# Side-chain substitutions at the interface of a nanobody and a receiver domain

The target is a response regulator receiver domain-containing protein from Desulfobaculum.

Target sequence: MSQEFPVVLIVDDEPLIRETLADFMEDSGYEVLTAESGEDGLEILKRGHVDYATVDMRLPGMDGNAFIIQALKINPQLRLCIFTGSTDYVLPAELSELGLGDDHVLTKPLMSLDVLLERFEKLYGAQA

Starting nanobody, numbered sequentially along the chain: EVQLVESGGGLVQAGGSLRLSCVASGITVEDNGMAWYRQPPGNERDWVATIYQSLISYADSVKGRFTVSRDNAKNTLYLQMNSLEPEDTATYYCWDNQNRIWGQGTLVTVSS

In silico complex, binder last:
Amino acid sequence: MSQEFPVVLIVDDEPLIRETLADFMEDSGYEVLTAESGEDGLEILKRGHVDYATVDMRLPGMDGNAFIIQALKINPQLRLCIFTGSTDYVLPAELSELGLGDDHVLTKPLMSLDVLLERFEKLYGAQA
Amino acid sequence: EVQLVESGGGLVQAGGSLRLSCVASGITVEDNGMAWYRQPPGNERDWVATIYQSLISYADSVKGRFTVSRDNAKNTLYLQMNSLEPEDTATYYCWDNQNRIWGQGTLVTVSS
Repeated sequence: MSQEFPVVLIVDDEPLIRETLADFMEDSGYEVLTAESGEDGLEILKRGHVDYATVDMRLPGMDGNAFIIQALKINPQLRLCIFTGSTDYVLPAELSELGLGDDHVLTKPLMSLDVLLERFEKLYGAQA
Repeated sequence: EVQLVESGGGLVQAGGSLRLSCVASGITVEDNGMAWYRQPPGNERDWVATIYQSLISYADSVKGRFTVSRDNAKNTLYLQMNSLEPEDTATYYCWDNQNRIWGQGTLVTVSS
């Protein structure tokens, strides 16, 4: 049987952003895991299943592109959004070849955190 | 109902080989992302390998020694484990990514 709550991993090195997203996603019916680096995020993925991820592209150490490439090796069906403060971020060809498009990218700040939920729904639909 | 049943575990000497099987029912292994994980005694579960369509990936610790495959006619996922080391001792689990279902696990013990 499927898990009762979807699991989201939030990868962001900013504590206030992580906490704010975590609270929002928990209130939205998600089980939340957090990581402050790409390396910590990968360790979480290697230990158990994660349904969704939000990935900040500005991370210490392993950058967000490298994290996503490795994460999709572990779980090629991971449902993710890139959450970046860079308005000139361009999705690299490597990520496009893995199935990501411009619609996977959300630029900080969001008008509302509901935008994140709406984007997950548009990209991946509701869980069956 | 989706079920995953692992088998093929046992006791083997270091340097030996084993083949694990995961028989699936209620899903088609060809269509789903499938994975092997392992849990060493007293430690956390750890990712071993994933197969999804033509994509196959392995944890660094098992590359070159382990091979994942599937037999779509038997709806079965396999893990061929060669050159086994004592560090490979663990309970091995099959995972269905689509339905988020674990198997019950099969114990592999590698003695030195």

Every structure and every judgement of binding here comes from prediction, and none from measurement.

## CDR1 and the base of CDR3

The first trial changes the binder's G to W-free S at position 33 and W to N at position 95. G33 hydrogen-bonds through its backbone to target Q77, and W95 rests against target H49. In silico, the pair should raise affinity, and it becomes the best design so far. S33 keeps the backbone bond and also packs against Q77, while N95 hydrogen-bonds to H49. Nearby, binder R100 gains a salt bridge to target E31, although binder N97 gives up several hydrogen bonds. Small polar side chains may suit these polar loops, but neither substitution can be credited alone.

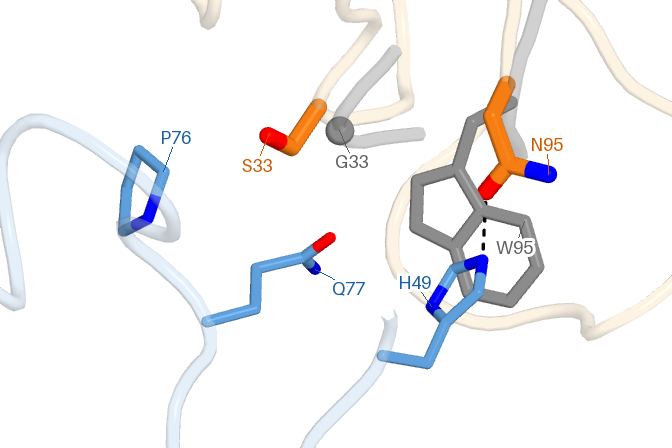
G to S at position 33 and W to N at position 95 beside target H49, P76 and Q77, with old side chains gray, new ones orange and target residues blue. These views use one predicted model apiece and draw its polar contacts as dashes; the description keeps to bonds found in a majority of the models.

## CDR2 and CDR3 against the target's loops

The second trial changes Y to M at position 52 and R to I at position 100. Y52 lies against target P76 and Q77. R100 forms salt bridges with target E4 and E31, touches V7 and bonds to the backbone of F5. With both in place, the target is predicted to be engaged far worse than by the best design so far. No reliable pose emerges. Losing either the aromatic ring or the positive charge could be responsible.

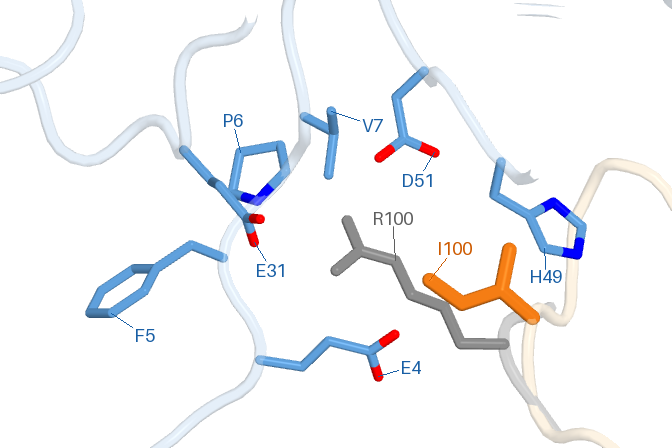
R to I at position 100, laid onto the earlier pose near target E4, V7 and E31.

The third trial changes T to V at position 50 and N to H at position 95. T50 bonds to the backbone of target I74 and touches P76, while N95 bonds to target H49. With these substitutions, modelled affinity falls steeply, and the binder cannot be placed with confidence. Valine has roughly the shape of threonine but lacks its hydroxyl, so a lost hydrogen bond is a plausible cause, though histidine may also fit poorly.

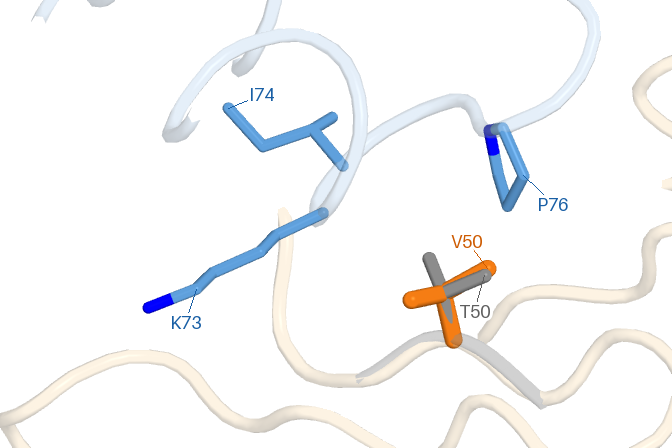
T to V at position 50, laid onto the earlier pose beside target K73, I74 and P76.

The fourth trial changes S to E at position 57 and Q to P at position 98. S57 touches target K73 and bonds to its backbone, and Q98 bonds to target R79. Scoring the pair suggests much poorer binding. E57 still touches K73 but forms neither a hydrogen bond nor a salt bridge. P98 makes a backbone bond to target H49, and binder L55 leaves target P76. Proline may constrain CDR3 unfavorably, or the glutamate may bring in a charge that finds no partner.

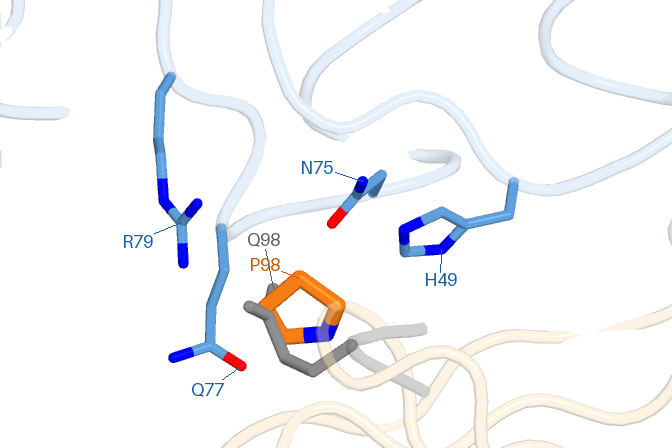
Q to P at position 98, with target H49, Q77 and R79.

The fifth trial changes N to Q at position 97 and R to N at position 100. N97 touches target N75 and makes a backbone bond to H49, while R100 pairs with target E4 and E31. With this exchange, affinity is expected to decrease sharply. The prediction settles on no dependable pose. A short, neutral asparagine cannot reproduce the arginine's salt bridges, which may explain the loss.

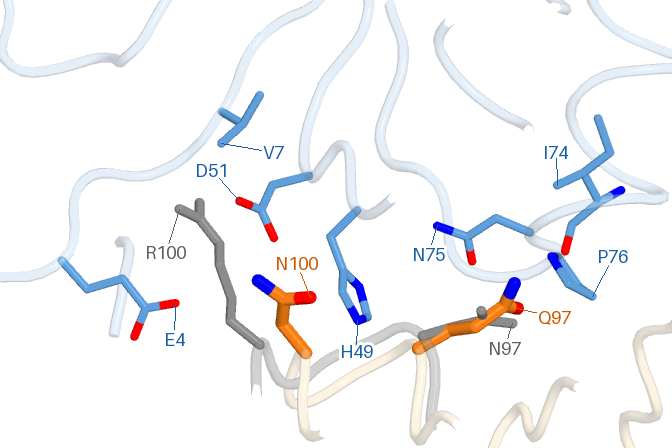
N to Q at position 97 and R to N at position 100, laid onto the earlier pose near target E4, H49 and N75.

The sixth trial again changes N to Q at position 97, beside target N75, now with R to Y at position 100, beside the target's glutamates. In silico, this combination should lower affinity greatly, and the pose is again uncertain. Bulk appears to be no replacement for arginine, although these two trials cannot exclude a cost from the glutamine they share.

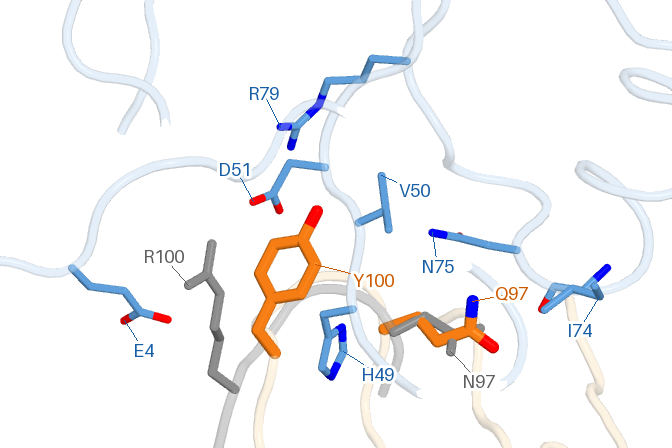
N to Q at position 97 and R to Y at position 100, laid onto the earlier pose near target E4, D51 and N75.

## The surface around target P76 and Q77

The seventh trial changes S to H at position 33 and Y to R at position 52. Both original residues touch target Q77, and Y52 also covers P76. With the pair in place, predicted engagement is far weaker than for the best design so far. No trustworthy pose is available to inspect. Histidine may crowd a small site, and arginine probably offers the target's proline a poorer surface than an aromatic ring does.

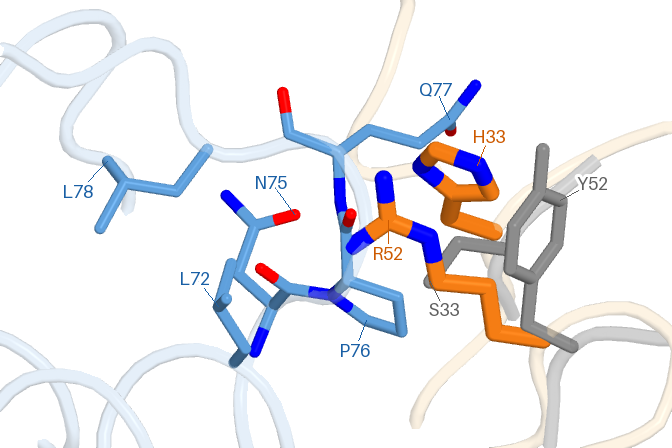
S to H at position 33 and Y to R at position 52, laid onto the earlier pose around target P76 and Q77.

The eighth trial changes S to A at position 57 and Q to N at position 98, residues that hydrogen-bond to the target's K73 backbone and R79, respectively. With these substitutions, computed affinity stays about where it was, and neither is carried forward. A57 still touches K73, and N98 makes a backbone bond to target H49. Binder Y37 and R45 gain contacts with target K46 and R47, but binder L55 leaves target P76, and binder D46 approaches the like charge of target E43. The two original bonds seem dispensable, or at least replaceable.

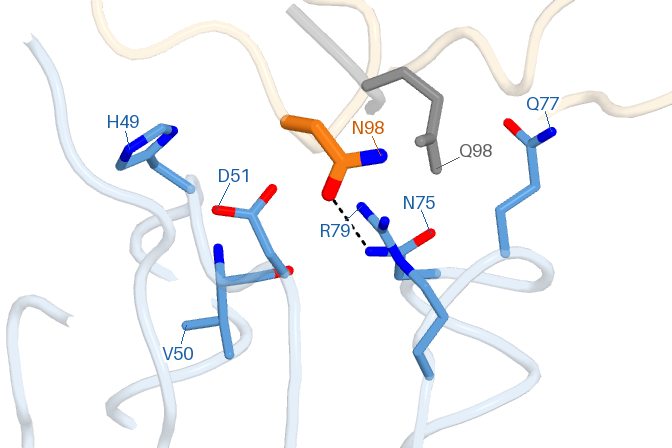
Q to N at position 98, with target H49, Q77 and R79.

The ninth trial changes S to N at position 33 and Y to L at position 52, where serine meets target Q77 and tyrosine meets both P76 and Q77. Scoring this variant suggests far poorer binding, with no well-defined pose. Hydrophobicity without a ring may be insufficient at position 52, or asparagine may already be too large at position 33.

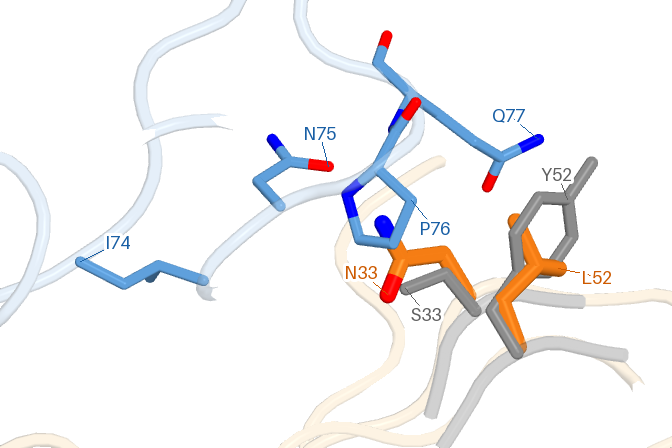
S to N at position 33 and Y to L at position 52, laid onto the earlier pose beside target P76 and Q77.

The tenth trial changes L to R at position 55 and R to K at position 100. L55 touches target P76, and R100 bridges to target E4 and E31. Given both substitutions, predicted affinity decreases greatly, and no convincing complex forms. Lysine preserves the charge but lacks arginine's flat, multiply hydrogen-bonding head. That difference may matter, although a new charge beside P76 could equally be the cause.

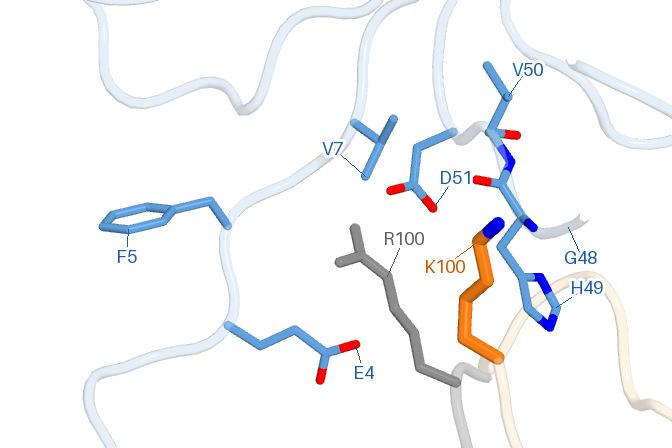
R to K at position 100, laid onto the earlier pose near target E4, H49 and D51.

The eleventh trial changes S to A at position 33 and Q to T at position 98. S33 touches target Q77 and makes a backbone bond to it, and Q98 bonds to target R79. In silico, the pair should lower affinity. A33 retains the packing but loses the bond, while T98 touches and bonds to Q77. Binder Y52 and N97 gain hydrogen bonds, but N97 no longer packs against target N75, and binder R100 loses its bridge to target E31. With gains and losses so mixed, the contacts do not clearly explain the decline.

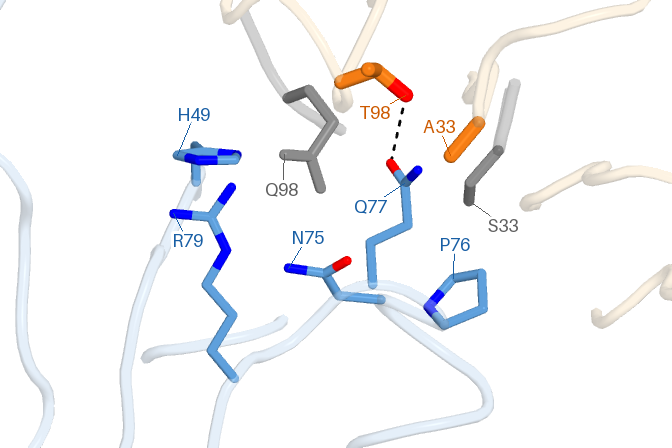
S to A at position 33 and Q to T at position 98, with target N75, Q77 and R79.

The twelfth trial changes S to Q at position 33, against target Q77, and R to D at position 100, where arginine pairs with target E4 and E31. With these in place, the modelled binder engages the target far worse than the best design so far does, and its position is unresolved. Aspartate would probably be repelled by this acidic patch, and glutamine may overfill position 33.

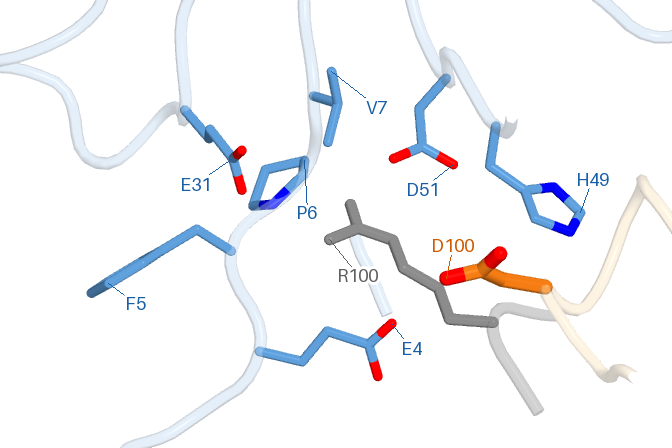
R to D at position 100, laid onto the earlier pose near target E4, E31 and D51.

## The helix end at target K73 and I74

The thirteenth trial changes N to Q at position 97 and Q to N at position 98. N97 contacts target H49 and N75, and Q98 bonds to target R79. With this swap, predicted affinity rises, and the variant becomes the best design so far. Q97 stays against N75 and now bonds to the backbone of target I74, while N98 touches and bonds to target Q77. Binder R45 bonds to the backbone of target R47, and binder R100 loses target E31 but touches D51. Binder S33 loses its bond to Q77, and Y52 its packing there.

The extra methylene of Q97 plausibly lets its amide reach the helix end, though the two substitutions are not separated. Because Q97 is accommodated here, the losses in the fifth and sixth trials more likely reflect the removal of R100.

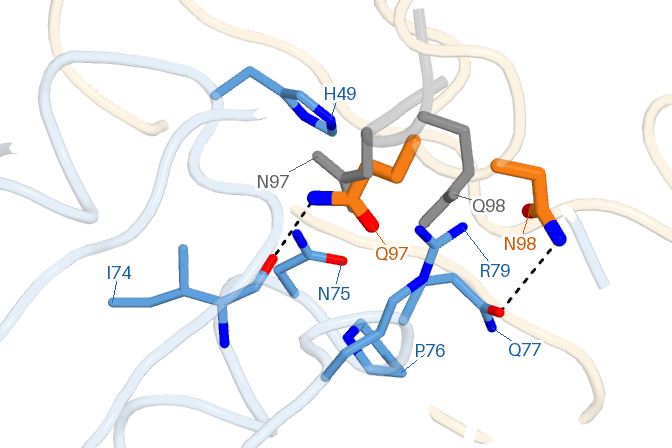
N to Q at position 97 and Q to N at position 98, with target I74, N75, Q77 and R79.

The fourteenth trial changes T to F at position 50 and Q to W at position 97. Both original residues bond to the backbone of target I74, and they touch P76 and N75, respectively. Scoring the pair suggests much poorer binding and yields no credible pose. Large rings probably cannot fit where these polar side chains approach the target's main chain.

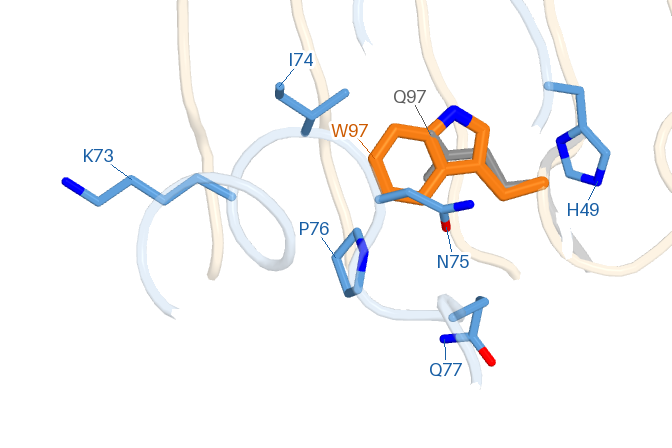
Q to W at position 97, laid onto the earlier pose beside target I74, N75 and Q77.

The fifteenth trial changes Y to F at position 52 and S to W at position 57. Y52 rests on target P76, while S57 touches target K73 and bonds to its backbone. With both substitutions, affinity is expected to increase, and they are carried forward. F52 keeps the contact with P76, W57 lies against K73, and binder T50 gains a bond to the K73 backbone. Binder L55 leaves P76, and binder N98 loses its bond to target Q77. The indole may cover the lysine's aliphatic stem better than serine does, and the tyrosine hydroxyl seems unnecessary, but their separate effects are unknown.

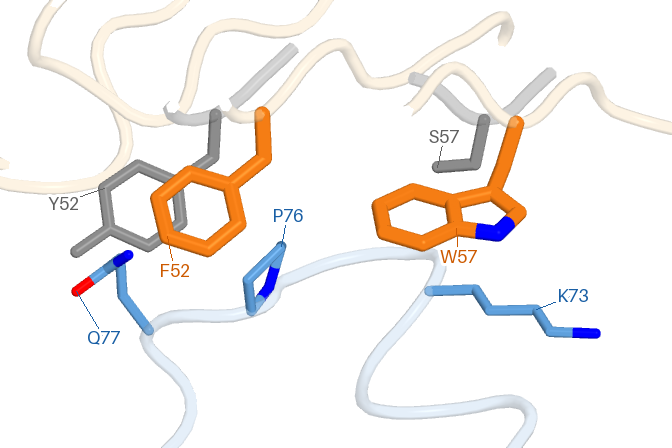
Y to F at position 52 and S to W at position 57, with target K73, P76 and Q77.

The sixteenth trial changes S to D at position 33 and T to W at position 50. S33 touches target Q77, while T50 bonds to the backbones of target K73 and I74 and touches P76. In silico, the pair should lower affinity severely, and no reliable pose remains. Tryptophan probably disrupts those close bonds, and aspartate may add a poorly accommodated charge.

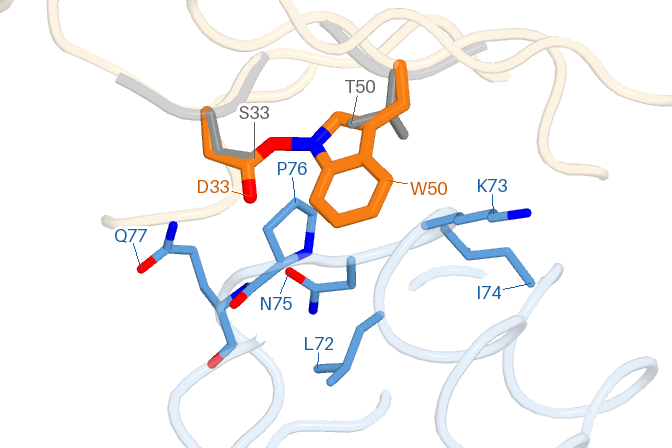
S to D at position 33 and T to W at position 50, laid onto the earlier pose near target K73, I74 and Q77.

## The interface as a whole

The best design overall comes from the fifteenth trial and is predicted to bind far better than the starting nanobody. It carries S33, F52, W57, N95, Q97 and N98.

Final sequence: EVQLVESGGGLVQAGGSLRLSCVASGITVEDNSMAWYRQPPGNERDWVATIFQSLIWYADSVKGRFTVSRDNAKNTLYLQMNSLEPEDTATYYCNDQNNRIWGQGTLVTVSS

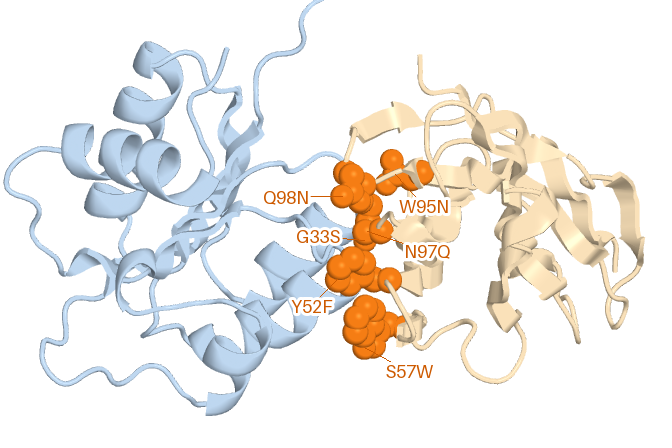
The final complex, with the target pale blue, the binder pale orange and the side chains that differ from the start as orange spheres.

The predictions favor a binder that fits closely around the target's segment from K73 to Q77. Binder T50 and Q97 supply neutral hydrogen-bonding groups to the exposed backbone at the helix end. Aromatic residues are favored at position 52, against target P76, and at position 57, against target K73, while the small polar S33 and N98 flank target Q77. Arginine is favored at position 100, where it faces acidic residues and finally pairs with target D51, despite the nearby target R79. Binder framework residues Y37, E44, R45, W47 and W102 hold the target's stretch from K46 to G48, though none is varied. Binder N95 shows no contact in the final complex.

The predictions disfavor large rings at positions 50 and 97, loss of the hydroxyl at 50, residues larger than serine at 33, non-aromatic residues at 52, proline at 98 and every tested replacement of R100. Since all substitutions come in pairs, each of these preferences remains an inference.